Student: The target is the PH domain of Xenopus laevis Rhotekin-2: DEAMMGFLNQQEMVGGLRSYTKFYCVLKGGNLLCYYTPEEINAKVEPALTVPINKETRIRAVGKDSKSRASSFSVINVVSGEAVTKVFSADCKEELQKWMEAFWQHFY

The starting nanobody, numbered sequentially like the target, is: QLQLVESGGGLVQAGGSLRLSCTASGSFIEAGWFRQGPGKEREFVAYISDSGVITYYADSVKGRFTISRDNAKNTLYLQMNSLKSEDTAVYYCAALFSSKPGGPVWGKGTRVTVSS

All structures and binding changes here are computed predictions rather than laboratory measurements.

Binder Y56 rests against target Q97 and M100. How does Y56R stack up against the starting design?

Tutor: Behind it in predicted binding, so the start remains the current lead. No reliable pose emerges, leaving the new contacts unknown. A flexible, charged arginine may be a poor substitute for a ring lying against the methionine on this target helix.

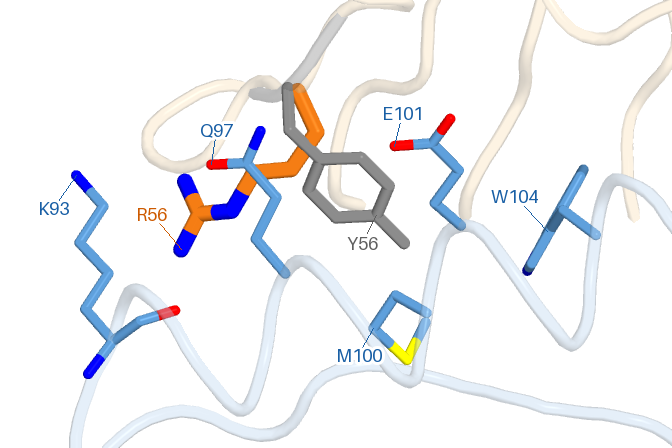
Y56R laid onto the earlier design's pose near target Q97 and M100, with the old side chain gray, the new one orange and target residues blue. The close-ups each come from a single predicted structure, whose polar contacts are dashed; the text goes by what most predictions agree on, which may be fewer bonds.

Student: Is Y56F, at that same contact with target Q97 and M100, bad news for binding?

Tutor: No, very good news: predicted binding rises sharply, and this becomes the current lead. F56 keeps those contacts and also reaches target K93 and L96. In this setting, shedding the hydroxyl probably lets the ring settle more comfortably against the nonpolar parts of the helix.

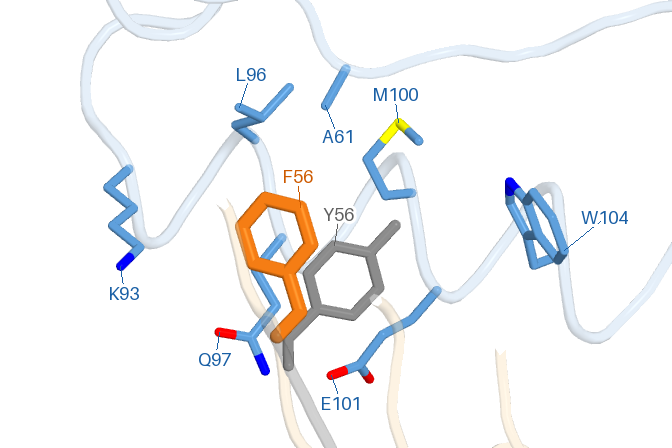
Y56F beside target K93, L96, Q97 and M100.

Student: Binder F56 lies along that helix, and the backbone of G102 hydrogen-bonds to target R58. Does F56L+G102D weaken or strengthen the association?

Tutor: It weakens it greatly in the prediction, with no dependable pose. Leucine lacks the ring's broad face, and aspartate may strain a loop shape that glycine allows, but either swap could be responsible.

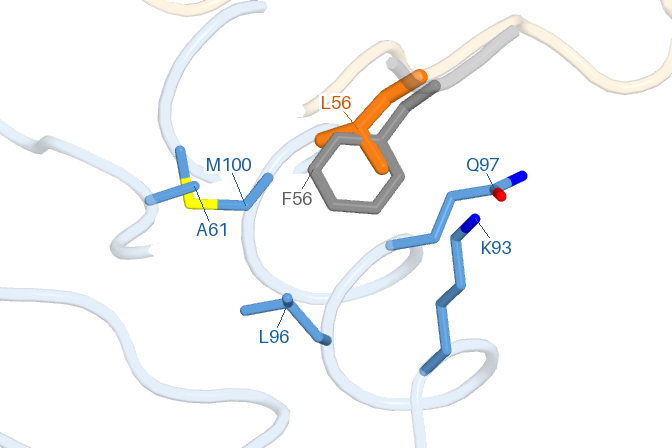
F56L near target K93, L96, Q97 and M100.

Student: Binder A94 only grazes target W104. What is the net effect of A94T?

Tutor: Essentially none on predicted binding, so A94 stays. The larger threonine does reach target W104, and binder F34 picks up target Q105. Added contact need not mean a better design.

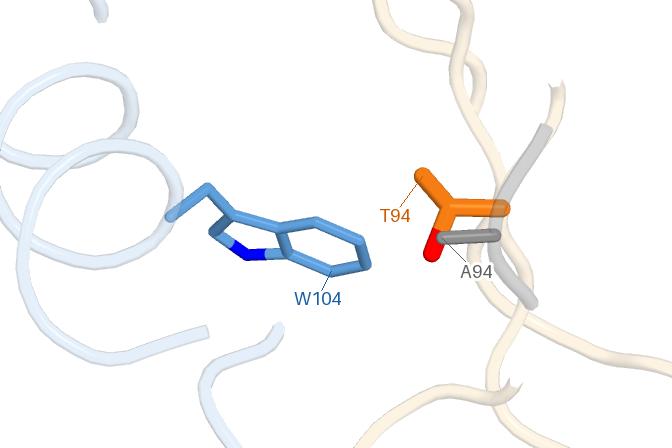
A94T beside target W104.

Student: Binder E30 forms a salt bridge with target R60 and leans on both it and W104, while binder G32 hardly reaches that tryptophan. Could E30D+G32A give a tighter hold?

Tutor: Yes, a tighter hold is predicted, and both swaps enter the current lead. D30 keeps the salt bridge and adds a hydrogen bond to the backbone of target A61. Binder A32 and P104 now meet target W104, and the backbone of binder T55 bonds to target K93. A shorter acid and an added methyl may make a closer fit, though their contributions cannot be separated here.

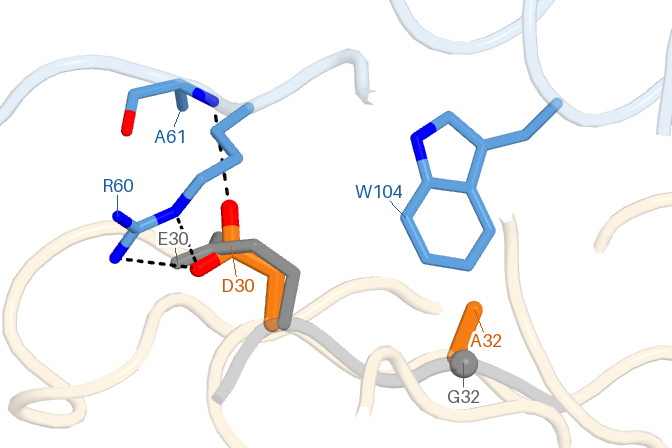
E30D+G32A with target R60, A61 and W104.

Student: Binder V53 has no consistent partner, and binder F97 bonds through its backbone to target R58. Does the nanobody bind better with V53D+F97Q?

Tutor: Yes, it is predicted to, and the current lead takes both. D53 hydrogen-bonds to the backbone of K64 in a target loop, while binder Q97 keeps the R58 bond. Binder P101 gains contact with target V78, although the bonds just gained by D30 and T55 disappear. The benefit might come from the new loop contact, from replacing an underused hydrophobic ring with a polar group, or from both.

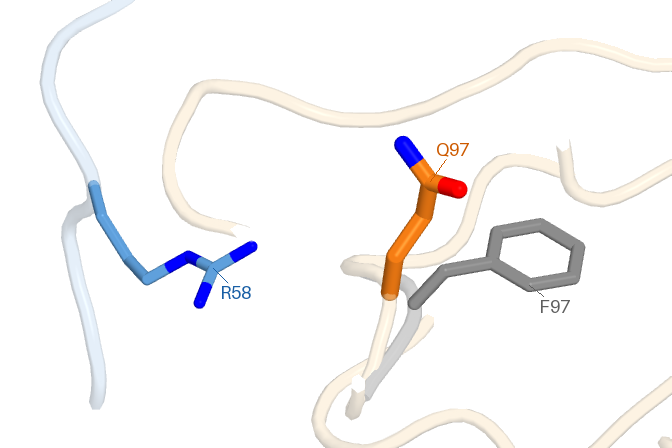
F97Q next to target R58.

Student: Binder D30 now touches target R60 and W104, and binder L96 touches those and R58. How does D30E+L96I compare with the current lead?

Tutor: It falls behind in predicted binding. E30 retains the salt bridge and its packing partners, but I96 loses target R60. Isoleucine branches nearer the backbone and may fit less well between the target's strand and helix. The longer acid could contribute too.

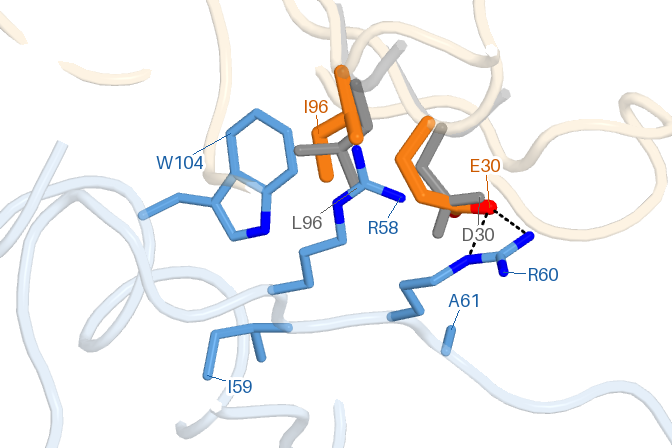
D30E+L96I among target R58, R60 and W104.

Student: The backbone of binder K100 bonds to target R58, and binder P104 sits against target Y108. Is K100I+P104L bad news?

Tutor: Yes, modelled binding suffers. I100 touches R58 without the hydrogen bond, while L104 reaches target W104 as well as Y108. Binder R42 loses a bond to the backbone of target Y108, and binder P101 leaves target V78. The added hydrophobic contact apparently fails to make up for disturbing the loop.

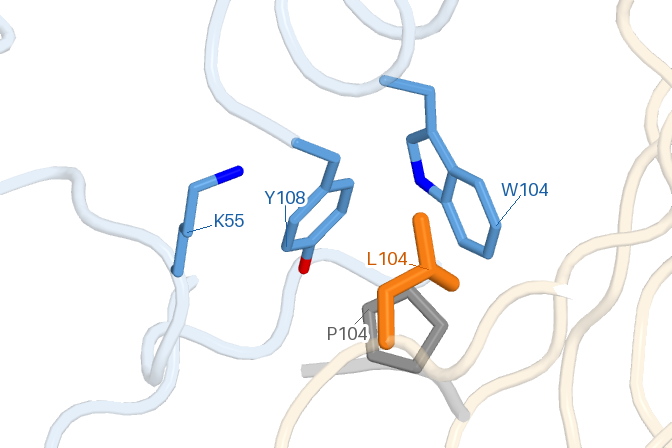
P104L near target K55, W104 and Y108.

Student: Binder L96 spans target R58, R60 and W104, and binder P101 rests on target V78. Does L96V+P101N strengthen or weaken the association?

Tutor: It is predicted to weaken it a great deal. V96 loses target R60, as isoleucine does, while N101 still touches V78. Valine may be too short, and removing proline may loosen the loop. A few contacts gained elsewhere do not rescue the design.

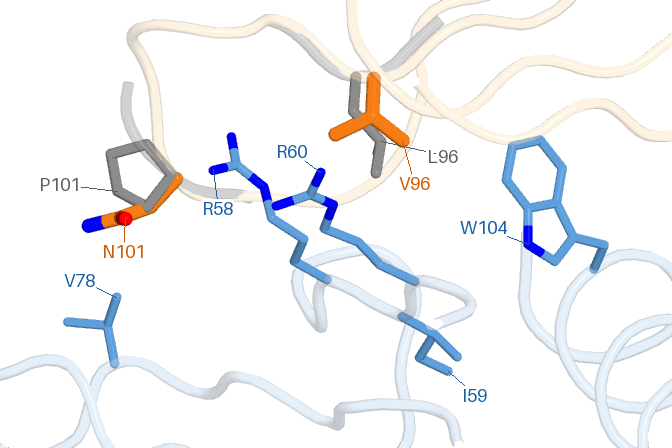
L96V+P101N with target R58, R60, V78 and W104.

Student: Binder G102 makes a backbone bond to target R58. What is the net effect of G102P?

Tutor: A net loss in computed binding. P102 lies against target E56 instead. Binder L96 and K100 also lose their contacts with R58, though S99 gains a backbone bond to it. Proline restricts the backbone far more than glycine does, so it probably reshapes this loop.

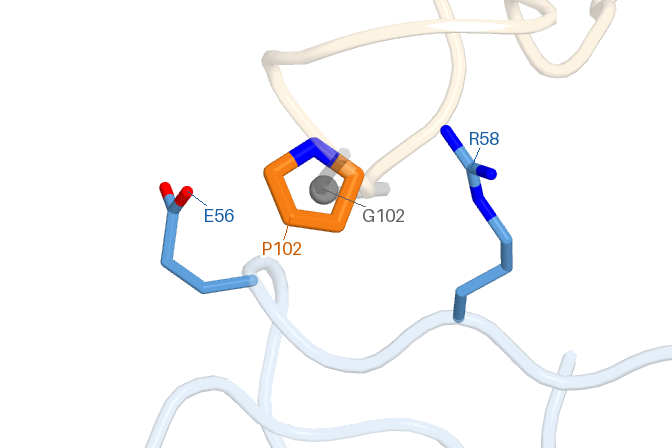
G102P near target E56 and R58.

Student: Binder A31 just brushes target W104, and binder P104 lies on target Y108. Could A31W+P104I tighten the hold?

Tutor: No, a much looser hold is expected. Despite its size, W31 scarcely meets target W104, while I104 touches both W104 and Y108. Hydrogen bonds vanish from binder R42, F44 and Q97 to target Y108, Q105 and R58, respectively. Bulk at one or both sites may push the nanobody out of position.

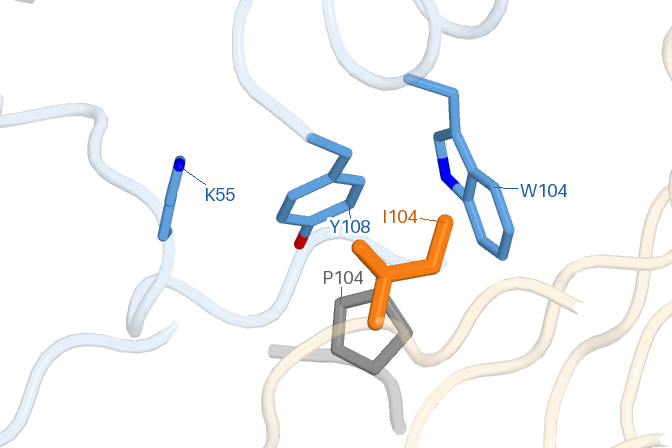
P104I beside target K55, W104 and Y108.

Student: Binder F56 covers target K93, L96, Q97 and M100, and the binder's own Q97 has a backbone bond to target R58. Is binding better with F56Y+Q97D?

Tutor: No, it is predicted to be worse. Y56 loses target K93, and binder R42 loses its bond to target Y108. D97 keeps the backbone bond but forms no salt bridge with R58. The restored hydroxyl, the unpaired charge or both may be the cost.

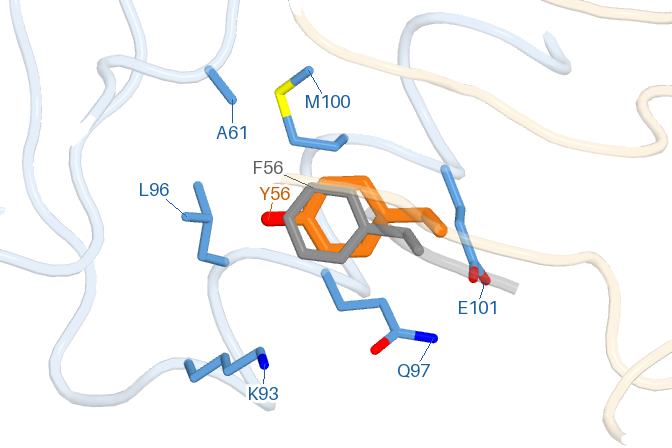
F56Y alongside target K93, L96, Q97 and M100.

Student: Binder D30 pairs with target R60 and touches W104, while the backbone of binder K100 bonds to target R58. Where does D30Y+K100D stand against the current lead?

Tutor: Far behind in predicted binding, with no trustworthy pose to inspect. Tyrosine cannot supply the negative charge for the R60 salt bridge, which is a plausible cause, but the charge reversal at binder position 100 may also matter.

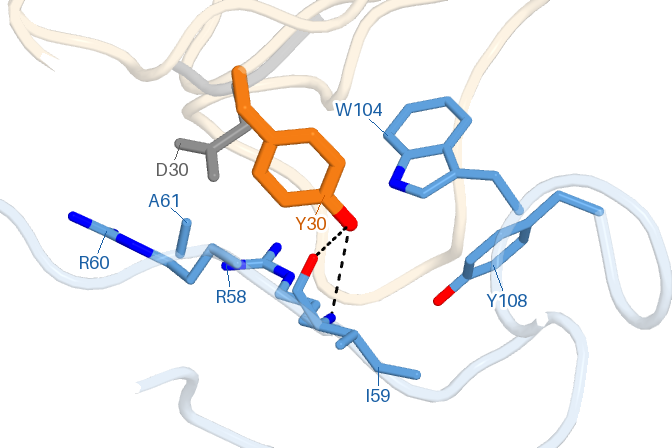
D30Y near target R58, R60 and W104.

Student: D30K+G103F changes that same partner of target R60, plus a binder glycine whose backbone bonds to the backbone of target E56. Is that bad news?

Tutor: Yes, predicted binding suffers badly, and the pose is again uncertain. Lysine would put a positive charge beside R60, and phenylalanine may crowd the loop. Neither explanation is isolated here.

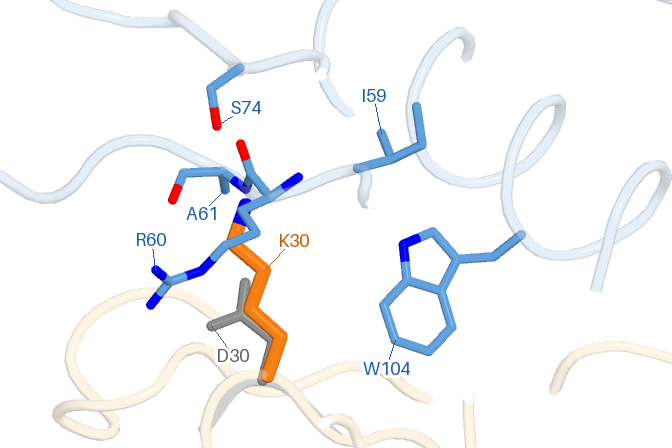
D30K laid onto the earlier design's pose, with target R60, A61 and W104.

Student: Binder A32 touches target W104, and binder K100 has its backbone bond to target R58. Does A32G+K100S weaken or strengthen the association?

Tutor: Neither, in the prediction, so the current lead stands. S100 preserves the bond, suggesting that the backbone matters more there than the lysine side chain. Binder G32 hardly meets W104 and binder L96 loses it, but F44 gains contact with it, perhaps in compensation.

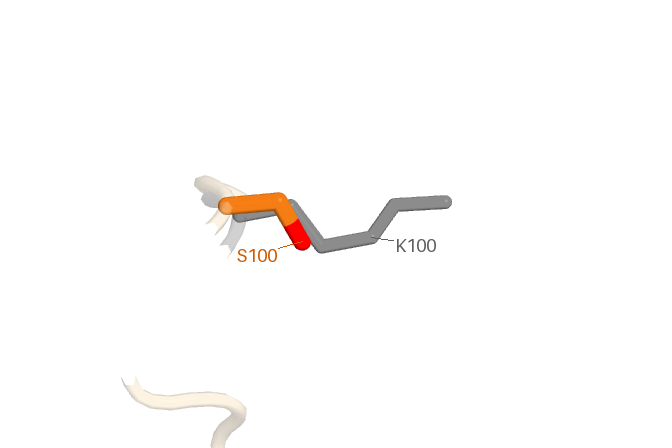
K100S, with no target residue close enough to be drawn.

Student: Binder L96 nestles against target R58, R60 and W104, and binder P104 against target Y108. What is the net effect of L96E+P104R?

Tutor: A large net loss in predicted binding. E96 forms a salt bridge with R58, and R104 hydrogen-bonds to target Y108 and the backbones of N54, K55 and T57. However, E96 gives up R60 and W104, and binder G102 loses its R58 bond. Charged groups are costly to pull out of water, and the new bonds probably cannot repay both that and the lost packing.

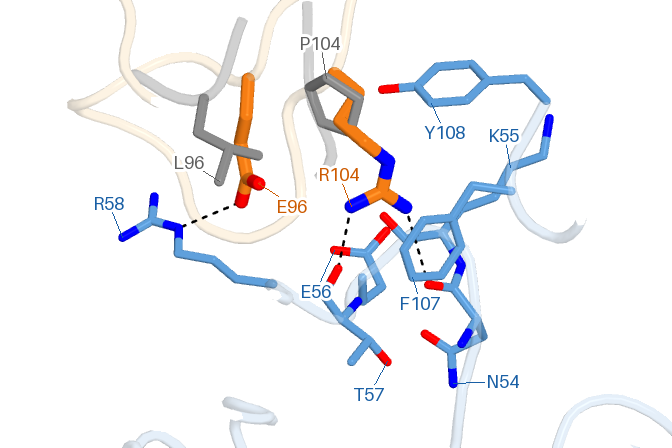
L96E+P104R among target N54, K55, T57, R58 and Y108.

Student: Binder K100 and G103 make backbone bonds to target R58 and E56, respectively. Could K100Y+G103Q give a firmer hold?

Tutor: No, the modelled hold is looser. Both bonds give way to packing, with Y100 on target E56 and Q103 on target K55 and Y108. Binder G102 also loses R58 as S99 bonds to it, and binder P101 leaves target V78. The loop seems to shift into a less favorable arrangement.

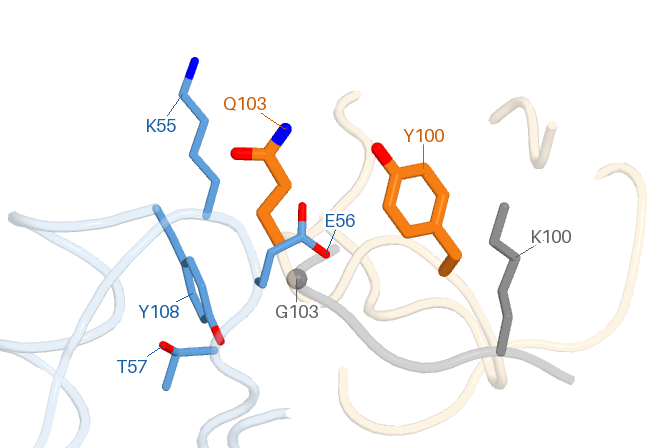
K100Y+G103Q with target K55, E56 and Y108.

Student: Binder I54 touches target A61, and binder F56 lies on target K93, L96, Q97 and M100. Does the nanobody bind better with I54D+F56Y?

Tutor: No, predicted binding is about the same, and neither swap is kept. Both positions retain their partners, while binder F44 gains target W104 and binder G103 gains a bond to target E56. Tyrosine is therefore not always accompanied by a loss. D54 may offset it, but the contacts do not settle why.

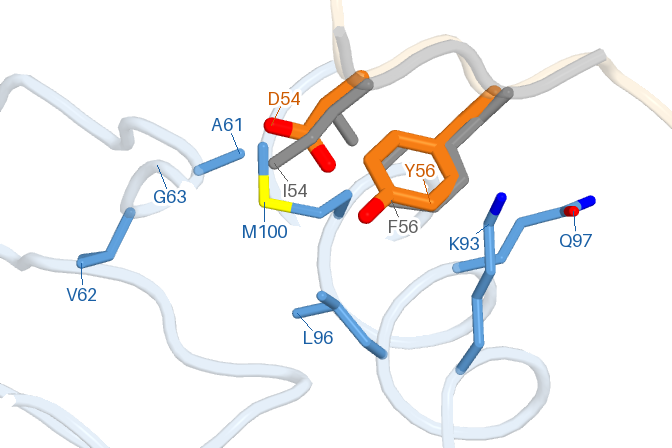
I54D+F56Y near target A61, K93, L96, Q97 and M100.

Student: Which design comes out best overall?

Tutor: The one carrying E30D+G32A+V53D+F56 from Y56F, together with F97Q. It has a confidently modelled interface and is predicted to bind far better than the start: QLQLVESGGGLVQAGGSLRLSCTASGSFIDAAWFRQGPGKEREFVAYISDSGDITFYADSVKGRFTISRDNAKNTLYLQMNSLKSEDTAVYYCAALQSSKPGGPVWGKGTRVTVSS

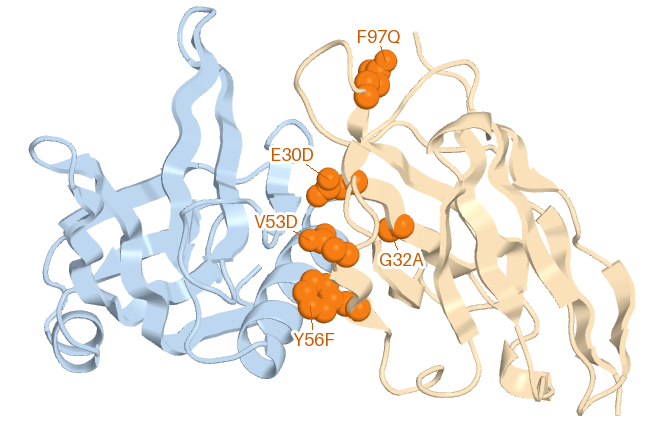
The whole final complex, with the target pale blue, the binder pale orange and side chains that differ from the start as orange spheres.

Student: What does this target want from a binder?

Tutor: The predictions favor an aromatic ring at binder position 56 against the target helix bearing K93, L96, Q97 and M100. Phenylalanine has the clearest support from a single swap, while tyrosine depends on context. They also favor an acid at binder position 30, preferably aspartate, to pair with target R60, and leucine at 96 to span target R58, R60 and W104. Binder A32, F34 and Y47 also meet that tryptophan, though A32 appears dispensable. Binder D53 and Q97 are favored together. The preferences beyond position 56 rest on paired swaps and are less certain.

The binder loop from 97 to 103 holds target R58 and E56 through its backbone, and does best with glycines at 102 and 103, flanked by P101 on target V78 and P104 on target Y108. The predictions argue against arginine at binder position 56 and proline at 102. More tentatively, they argue against losing the acid at 30, putting isoleucine, valine or glutamate at 96, and adding bulk that wins packing at the expense of backbone hydrogen bonds.